The binder covers a patch of cyclic pyranopterin monophosphate synthase from Treponema phagedenis: a helix with exposed hydrophobic side chains and lysines near one end, plus a neighbouring loop rich in charged residues.

Target sequence: MNTLTHFDERGNARMVDISNKSVTKRKAVACGKITMNNNVFEKIKNKEIEKGDVLTVAQVAGIMAAKKTSDLIPMTHPINTEKLALSFELDETEHSVIAVCEAEIYAKTGIEIEVITGVSIALITIYDMVKALDRSMVISDIKLVHKSGGKSGEYNRT

Starting sequence of the 65-residue minibinder: MDEREREFLELARLAYRIAKKNGGVSPVTLRQAFKVVQKFFGLEDLGDFDIDELIEEVAEEYEEE

Backbone model:
């Protein structure tokens, strides 16, 4: 362990123990959903929205948001992901679109916020594109589903 | 190529690959994806930027693979 220095010349704290964090393979998965009326759901499913394929647009926006999380959420680090994916599942019973975002990175910090951000922006994009058709849509259940790597170990939502 | 043009090109590549995987490239869909990303991330509106030319450039790259 090198000489411990608590403060620099301007009084800012130094974290000399951060050298003990190892670069590890880290994964995270988040999900969330948007629930809507049947008319909007069917139009999204059948690609009948005039503004374009809603799910494709939302997928692009969500992936960009996950990549740009450090621009949106202070204190997050820029990421160079090894894998970053966002996909949708359609629940015809609830008339819901379920977004799932997953990422893998080699880093000293986790990527939970990045995948949550990706899901969140994807769902907001769906809302924005079709809000004229249903202003009562509900975005809900945005949550971490899985993480692995790093010192806190594995988490799986049950 | 300046940094803004580079960023738009990377967005075009991403959008094209996603659209192709999802059943086909539509100019309407790709223009909407650009509009939404610009809205959320404050990408500078270039005014004279021609998204259709960018889509054609990316399509040519894709075919050369």
């Amino acid at each position: 362990m090198n000489t411990l220095t608590h403060f620099d010349e301007r009084g800012n704290a130094r974290m000399v123990d951060i050298s003990n964090k190892s670069v590890t393979k880290r994964k995270a998965v988040a999900c969330g959903k948007i629930t809507m009326n049947n008319n909007v759901f069917e139009k999204i499913k059948n690609k009948e929205i005039e503004k374009g394929d809603v799910l494709t647009v939302a997928q692009v926006a969500g992936i960009m948001a996950a990549k740009k999380t450090s621009d949106l959420i202070p204190m997050t680090h820029p990421i160079n992901t090894e894998k970053l994916a966002l996909s949708f599942e359609l629940d015809e019973t609830e008339h819901s679109v379920i977004a799932v975002c997953e990422a893998e990175i080699y880093a000293k910090t986790g990527i939970e916020i990045e995948v949550i951000t990706g899901v969140s922006i994807a769902l907001i994009t769906i809302y924005d594109m079709v809000k004229a058709l249903d202003r009562s849509m509900v975005i809900s259940d945005i949550k971490l589903v899985h993480k692995s790597g790093g010192k806190s170990g594995e988490y799986n939502r049950t | 190529m300046d940094e803004r043009e580079r960023e738009f090109l990377e967005l075009a590549r991403l959008a094209y690959r996603i659209a192709k995987k999802n059943g086909g490239v539509s100019p309407v869909t790709l223009r909407q994806a650009f509009k939404v990303v610009q809205k959320f991330f404050g990408l500078e509106d270039l005014g004279d930027f021609d998204i259709d030319e960018l889509i054609e450039e990316v399509a040519e790259e894709y075919e050369e693979e």

The target loop includes K47 to D53, and the helix runs from T56 to K68. The binder meets them with its first two helices. Each round makes substitutions in the parent sequence, the best binder so far, and is judged against it. Nothing here was measured: all structures and outcomes are computed predictions.

## Round 1: V28P and F41L

In the binder's second helix, V28 rests against target K51, and F41 against target M64, A65, K68 and L72. If only improved predicted binding counts, does V28P with F41L qualify?

It doesn't; predicted binding goes down. P28 only grazes the target loop, and L41 loses touch with the target. Leucine's shorter reach and proline's strain on a helix could both contribute.

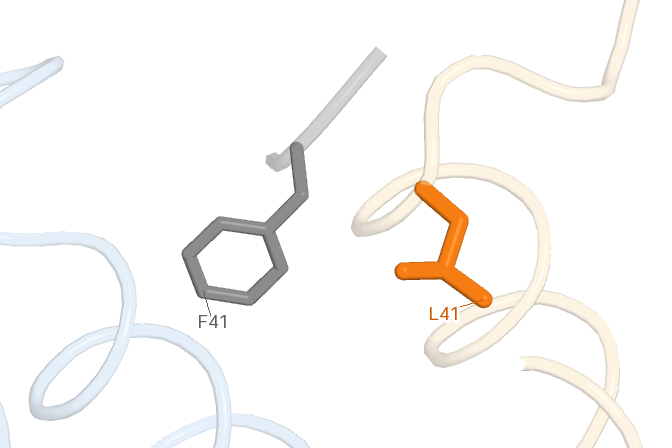
F41L with the old binder laid onto the new pose, old side chain gray and new orange; target residues would be blue, but none is close enough to draw. Only one of the repeated predictions is pictured each time, with dashes for its possible hydrogen bonds; the text goes by what most predictions agree on, which may be fewer bonds.

## Round 2: E5Q and L11E

In the first helix, E5 has no lasting target contact, while L11 leans on target M64. Do E5Q and L11E compromise recognition?

No, predicted recognition is about the same. Q5 stays uninvolved, and E11 keeps M64 while forming a salt bridge with target K67. Binder L14 loses target I63 and M64, which may offset that gain.

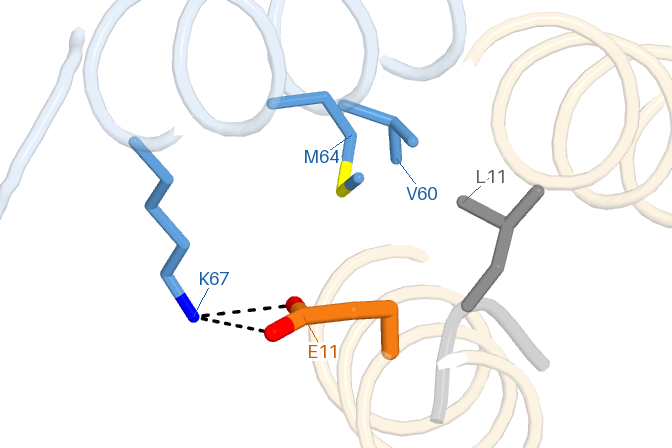
L11E with target V60, M64 and K67.

## Round 3: V28K

Binder V28 lies against K51 in the target loop. Does V28K make a better or a worse binder?

A far worse one, in the model. K28 trades that contact for a hydrogen bond to the backbone of target E50. An added positive charge near K51 may be unwelcome, but the contacts don't explain so large a drop.

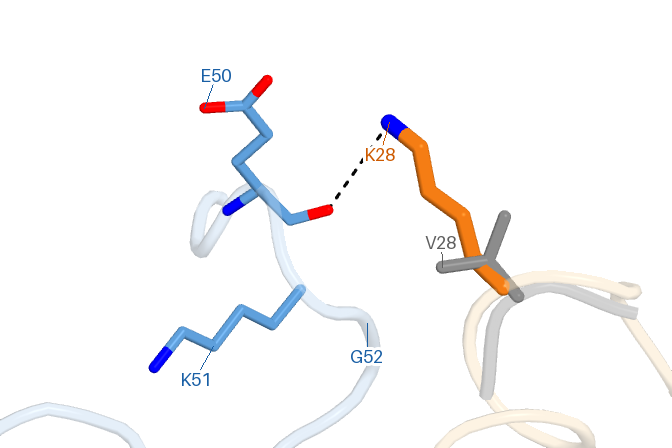
V28K with target E50, K51 and G52.

## Round 4: L14M and A19G

In the first helix, L14 touches target I63 and M64, and A19 brushes target T56. Does L14M with A19G earn a place by improving binding?

It doesn't; predicted binding falls sharply. Both positions keep their contacts, but binder V36 loses target V57, and binder F41 loses target A65 and L72. Glycine may loosen the helix, or flexible methionine may support the interface less well.

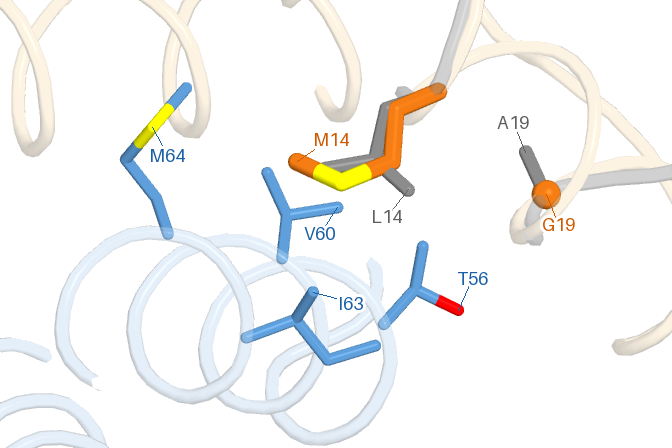
L14M and A19G with target T56, V60, I63 and M64.

## Round 5: N22D and V36L

Binder N22 hydrogen-bonds to target T56 and Q59 and makes a backbone hydrogen bond with target K47. V36, in the second helix, touches target V57 and T125. Do N22D and V36L harm recognition?

Yes, predicted recognition suffers badly, and the model cannot place the binder reliably. Aspartate lacks asparagine's side-chain hydrogen-bond donor, and leucine needs more room than valine. Either could be responsible.

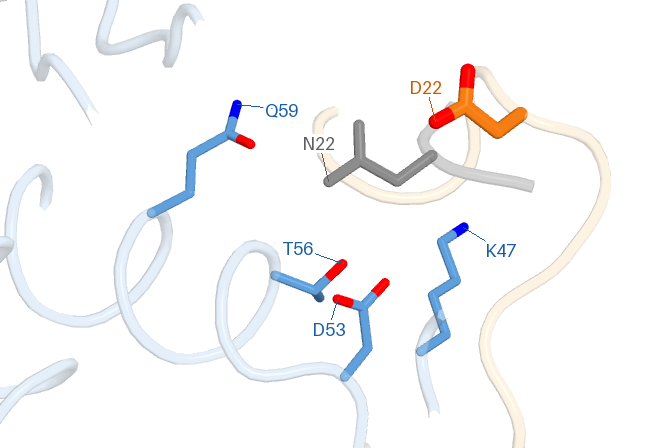
N22D laid onto the earlier design's pose, with target K47, D53, T56 and Q59.

## Round 6: Q32E and K39E

In the second helix, Q32 touches target K51, V57 and M129. K39 forms a salt bridge with target D128, though it also lies near target K131. Is the binder better or worse with Q32E and K39E?

Much worse, by prediction. E32 keeps the same neighbours, while E39 faces D128 with a like charge. That repulsion is a plausible cause, as is an acid against hydrophobic V57 and M129.

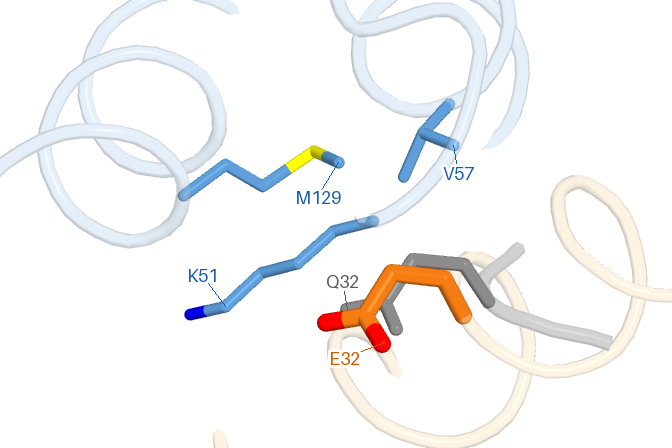
Q32E with target K51, V57 and M129.

## Round 7: R4M and L11E

R4, early in the first helix, makes no regular target contact, and L11 sits against target M64. Does R4M with L11E count as an improvement?

It does; predicted binding goes up, and this becomes the parent sequence. M4 stays off the target, while E11 keeps M64 and forms a salt bridge with target K67. Binder V36 gains target V60 and A61, F40 gains target M64, and L14 loses its hold.

Glutamate seems suited to this spot, with its carbon stem beside methionine and its charge beside lysine. Yet round 2 showed the same contact changes without a gain, so they don't explain the difference, and neither substitution can take sole credit.

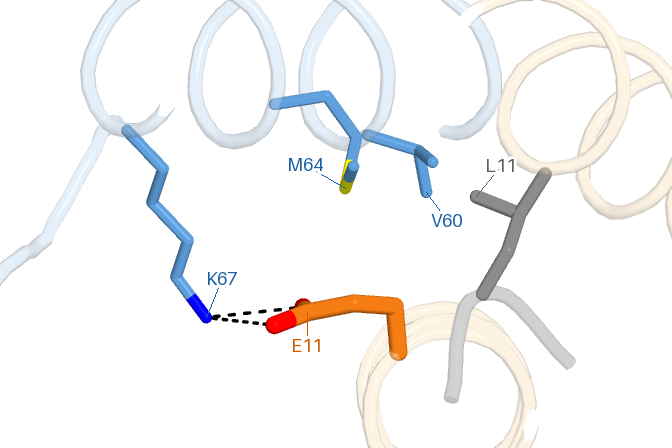
L11E with target V60, M64 and K67.

## Round 8: V36H and F40L

Binder V36 now rests on target V60 and A61, and F40 on target M64, A65 and K68. Is recognition compromised by V36H and F40L?

Yes, severely, in the model. H36 meets target V57, T125, D128 and M129 instead, hydrogen-bonding to D128. L40 only skims the target, and binder E11 loses its salt bridge. The new polar contact apparently cannot replace the original fit along the target helix.

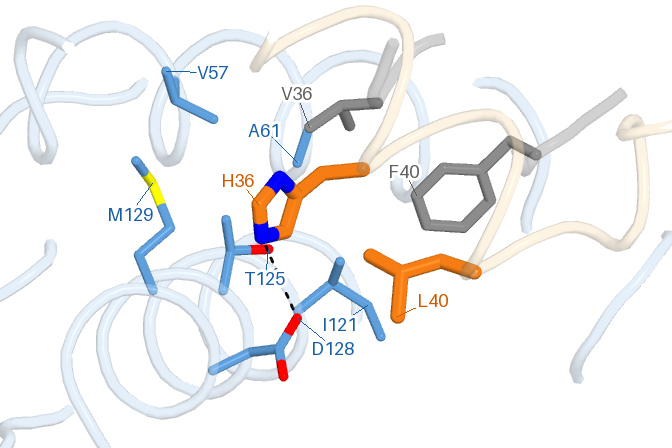
V36H and F40L, with the old binder laid onto the new pose, beside target V57, A61, I121, T125, D128 and M129.

## Round 9: Q32D

Binder Q32 lies against target V57. Does Q32D leave us with a better or a worse binder?

A worse one, as predicted. D32 still touches V57, but a charge is probably costly beside this hydrophobic side chain. That would also fit round 6, and aspartate is a poor helix former besides.

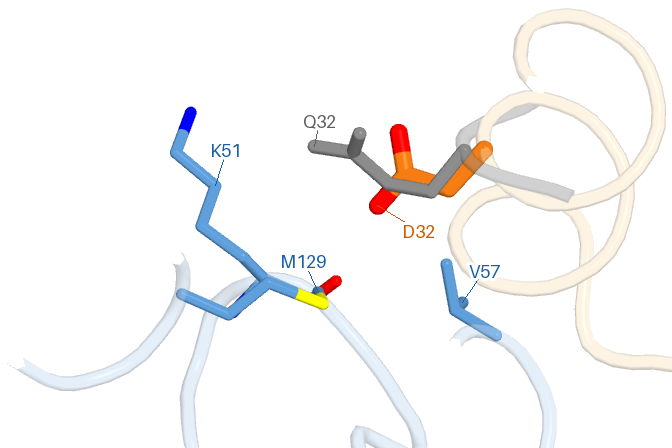
Q32D with target K51, V57 and M129.

## Round 10: E7V and F40L

In this parent sequence, E7 in the first helix has no consistent target contact, while F40 covers target M64, A65 and K68. Does E7V with F40L make the cut for better binding?

It doesn't; predicted binding drops steeply. Neither new side chain engages the target, and binder V36 loses target V60. Both variants carrying F40L fare badly, suggesting that the broad aromatic ring matters, though neither tests it alone.

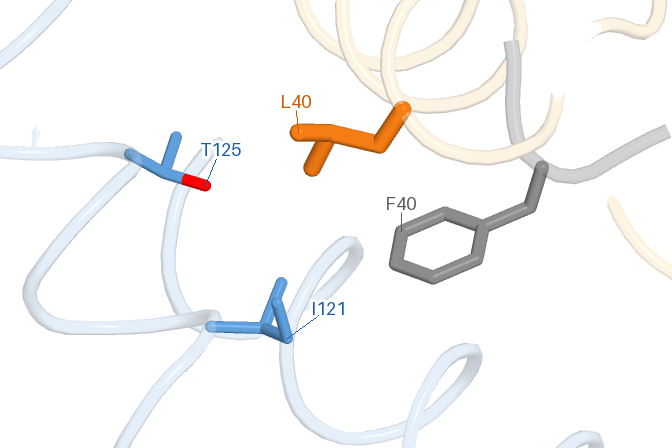
F40L, with the old binder laid onto the new pose, beside target I121 and T125.

## Round 11: E11Y and G24N

Binder E11 touches target M64 and forms a salt bridge with target K67. G24, in the loop between the first two helices, has no settled contact. Do E11Y and G24N weaken recognition?

Yes, predicted recognition declines. Y11 touches both target residues but cannot form the salt bridge. N24 hydrogen-bonds to target D53, while binder N22 loses its backbone bond with target K47. Either loss might outweigh the new bond.

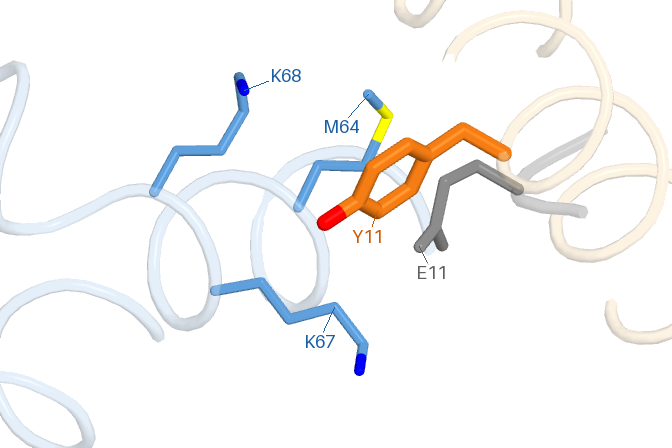
E11Y with target M64, K67 and K68.

## Round 12: G24S

With no side chain, binder G24 offers little to the nearby target loop. Is the binder better or worse with G24S?

Better, according to the model, and G24S joins the parent sequence. S24 hydrogen-bonds to target K47 and D53 and nestles against D53 and T56. Its small hydroxyl can both donate and accept, and seems to fit without disturbing binder N22, which lost a bond in the N24 variant.

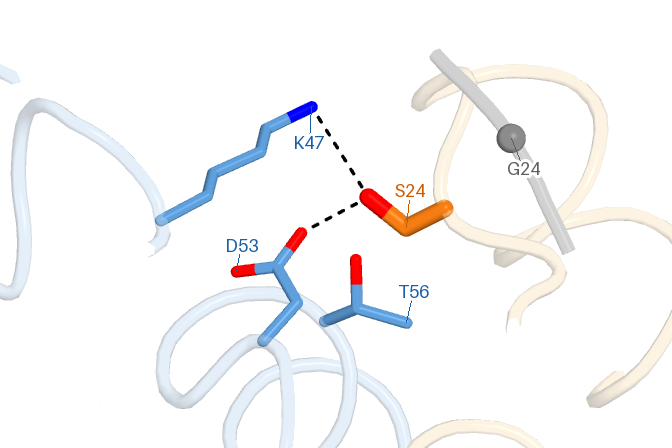
G24S with target K47, D53 and T56.

## Round 13: K35R

Binder K35, in the second helix, does not engage the target. Does K35R qualify as a gain in binding?

It doesn't; predicted binding is flat, so K35 stays. R35 keeps the charge and is just as uninvolved. Binder Q32 gains a hydrogen bond to the backbone of target K51, with no evident benefit.

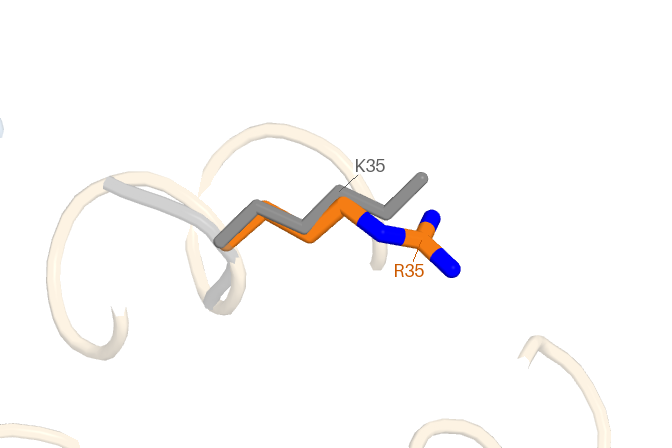
K35R, with no target residue close enough to draw.

## Round 14: L54A

L54 belongs to the binder's third helix and stays clear of the target. Does L54A compromise recognition?

Yes, the model predicts poorer recognition. A54 makes no target contact either, but binder F41 loses target M64. Leucine may help support the helical bundle that holds the interface in place.

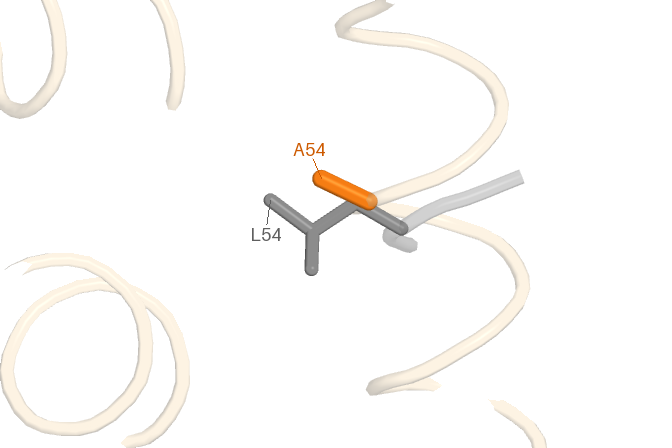
L54A, with no target residue near enough to show.

## Round 15: V28K

Binder V28 still rests on target K51. Does V28K make this parent sequence a better or a worse binder?

Neither; predicted binding stays comparable, and V28 is kept. K28 again hydrogen-bonds to the backbone of target E50. The same substitution was very costly in round 3, so its effect seems to depend on the surrounding sequence, in a way its contacts don't reveal.

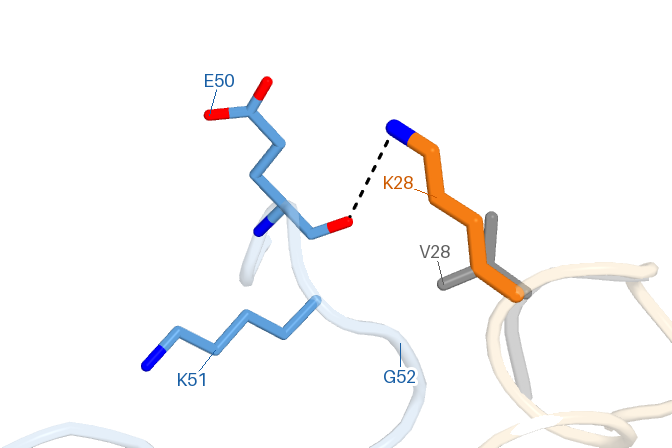
V28K with target E50, K51 and G52.

## Round 16: E7D

Binder E7 formed a salt bridge with target K68 in the starting design but now only brushes it. Does E7D clear the bar of improved binding?

It doesn't; predicted binding holds level, and E7 stays. The shorter D7 loses touch, while binder S24 and V37 lose target T56 and M64, respectively. Position 7 probably contributes little in this pose.

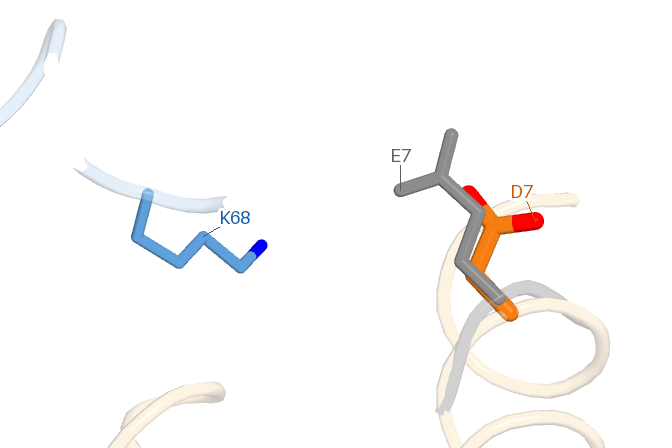
E7D with target K68.

## Round 17: K21Q

Binder K21, late in the first helix, has no stable target partner. Does K21Q impair recognition?

No, predicted recognition is essentially unaffected, and the parent sequence stands. Q21 finds no partner either, so the charge here seems to matter little.

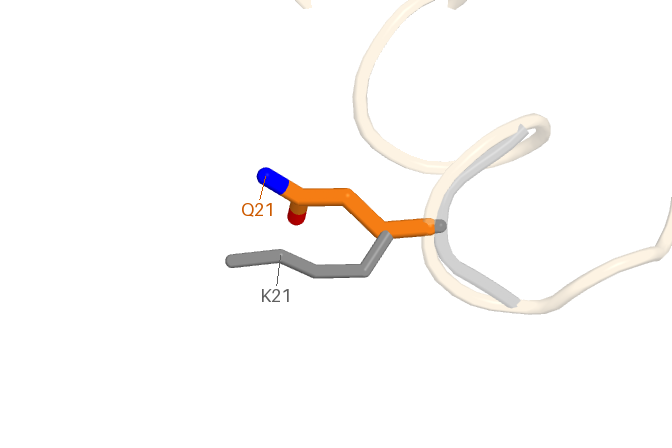
K21Q, with no target residue in drawing range.

## Round 18: N22Y

Binder N22 hydrogen-bonds to target K47, T56 and Q59. For the binder, is N22Y a change for better or worse?

Much worse, the model predicts. Y22 keeps the K47 and Q59 bonds and presses against target L55, T56 and Q59. However, the hydrogen bond to T56 disappears, and binder S24 also loses T56. Together with round 5, this suggests the site favors a compact, neutral amide.

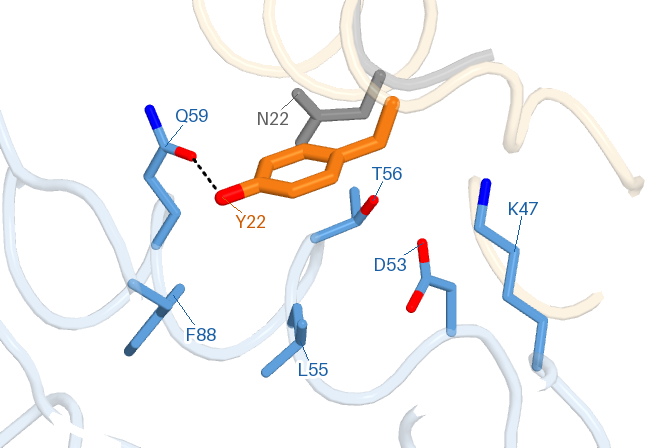
N22Y with target K47, D53, L55, T56, Q59 and F88.

## Round 19: A15R

Binder A15, in the first helix, sits against target V60. Does A15R pass the test of improving binding?

It doesn't; predicted binding falls drastically, and the model finds no dependable placement for the binder. A long, charged arginine probably cannot fit where a methyl group meets a hydrophobic surface.

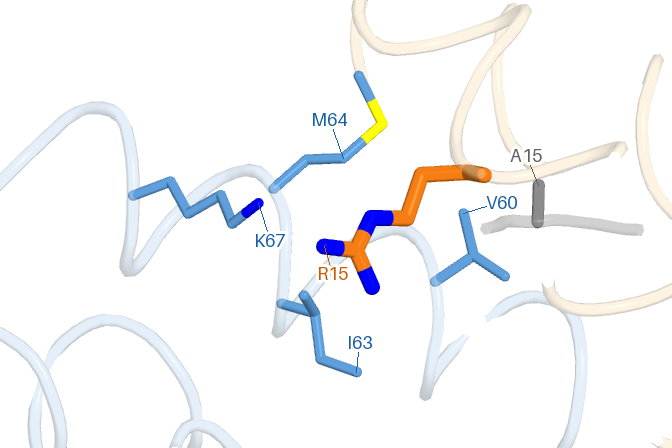
A15R with target V60, I63, M64 and K67.

## What this target wants

The best design comes from round 12 and carries R4M, L11E and G24S. It has a confidently modelled interface and better predicted binding than the start.

Final sequence: MDEMEREFLEEARLAYRIAKKNGSVSPVTLRQAFKVVQKFFGLEDLGDFDIDELIEEVAEEYEEE

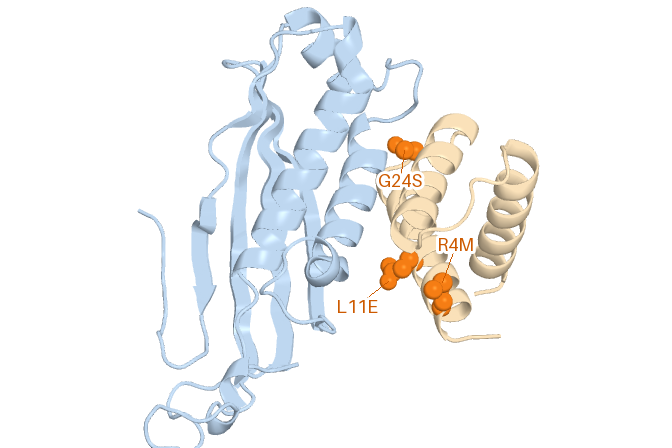
The final complex, target pale blue and binder pale orange, with side chains that differ from the start as orange spheres.

Along the target helix, the predictions favor close hydrophobic contact: small A15 and larger I18 at target V60, compact V36 at target V60 and A61, and V37 with aromatic F40 and F41 around target M64. Binder E11 complements target K67, although the evidence for it and for the residues at 36, 40 and 41 comes from paired substitutions.

Toward the target loop, they favor small, neutral polar side chains. Binder N22, S24 and T29 form hydrogen bonds among target K47, D53, T56 and Q59, with V28 beside target K51 and neutral Q32 against target V57.

The predictions argue against bulk at binder positions 15 and 22, acids at 32 and trimming L54. Less certainly, they also disfavor reversing the charge at 39 and shrinking the phenylalanines at 40 and 41.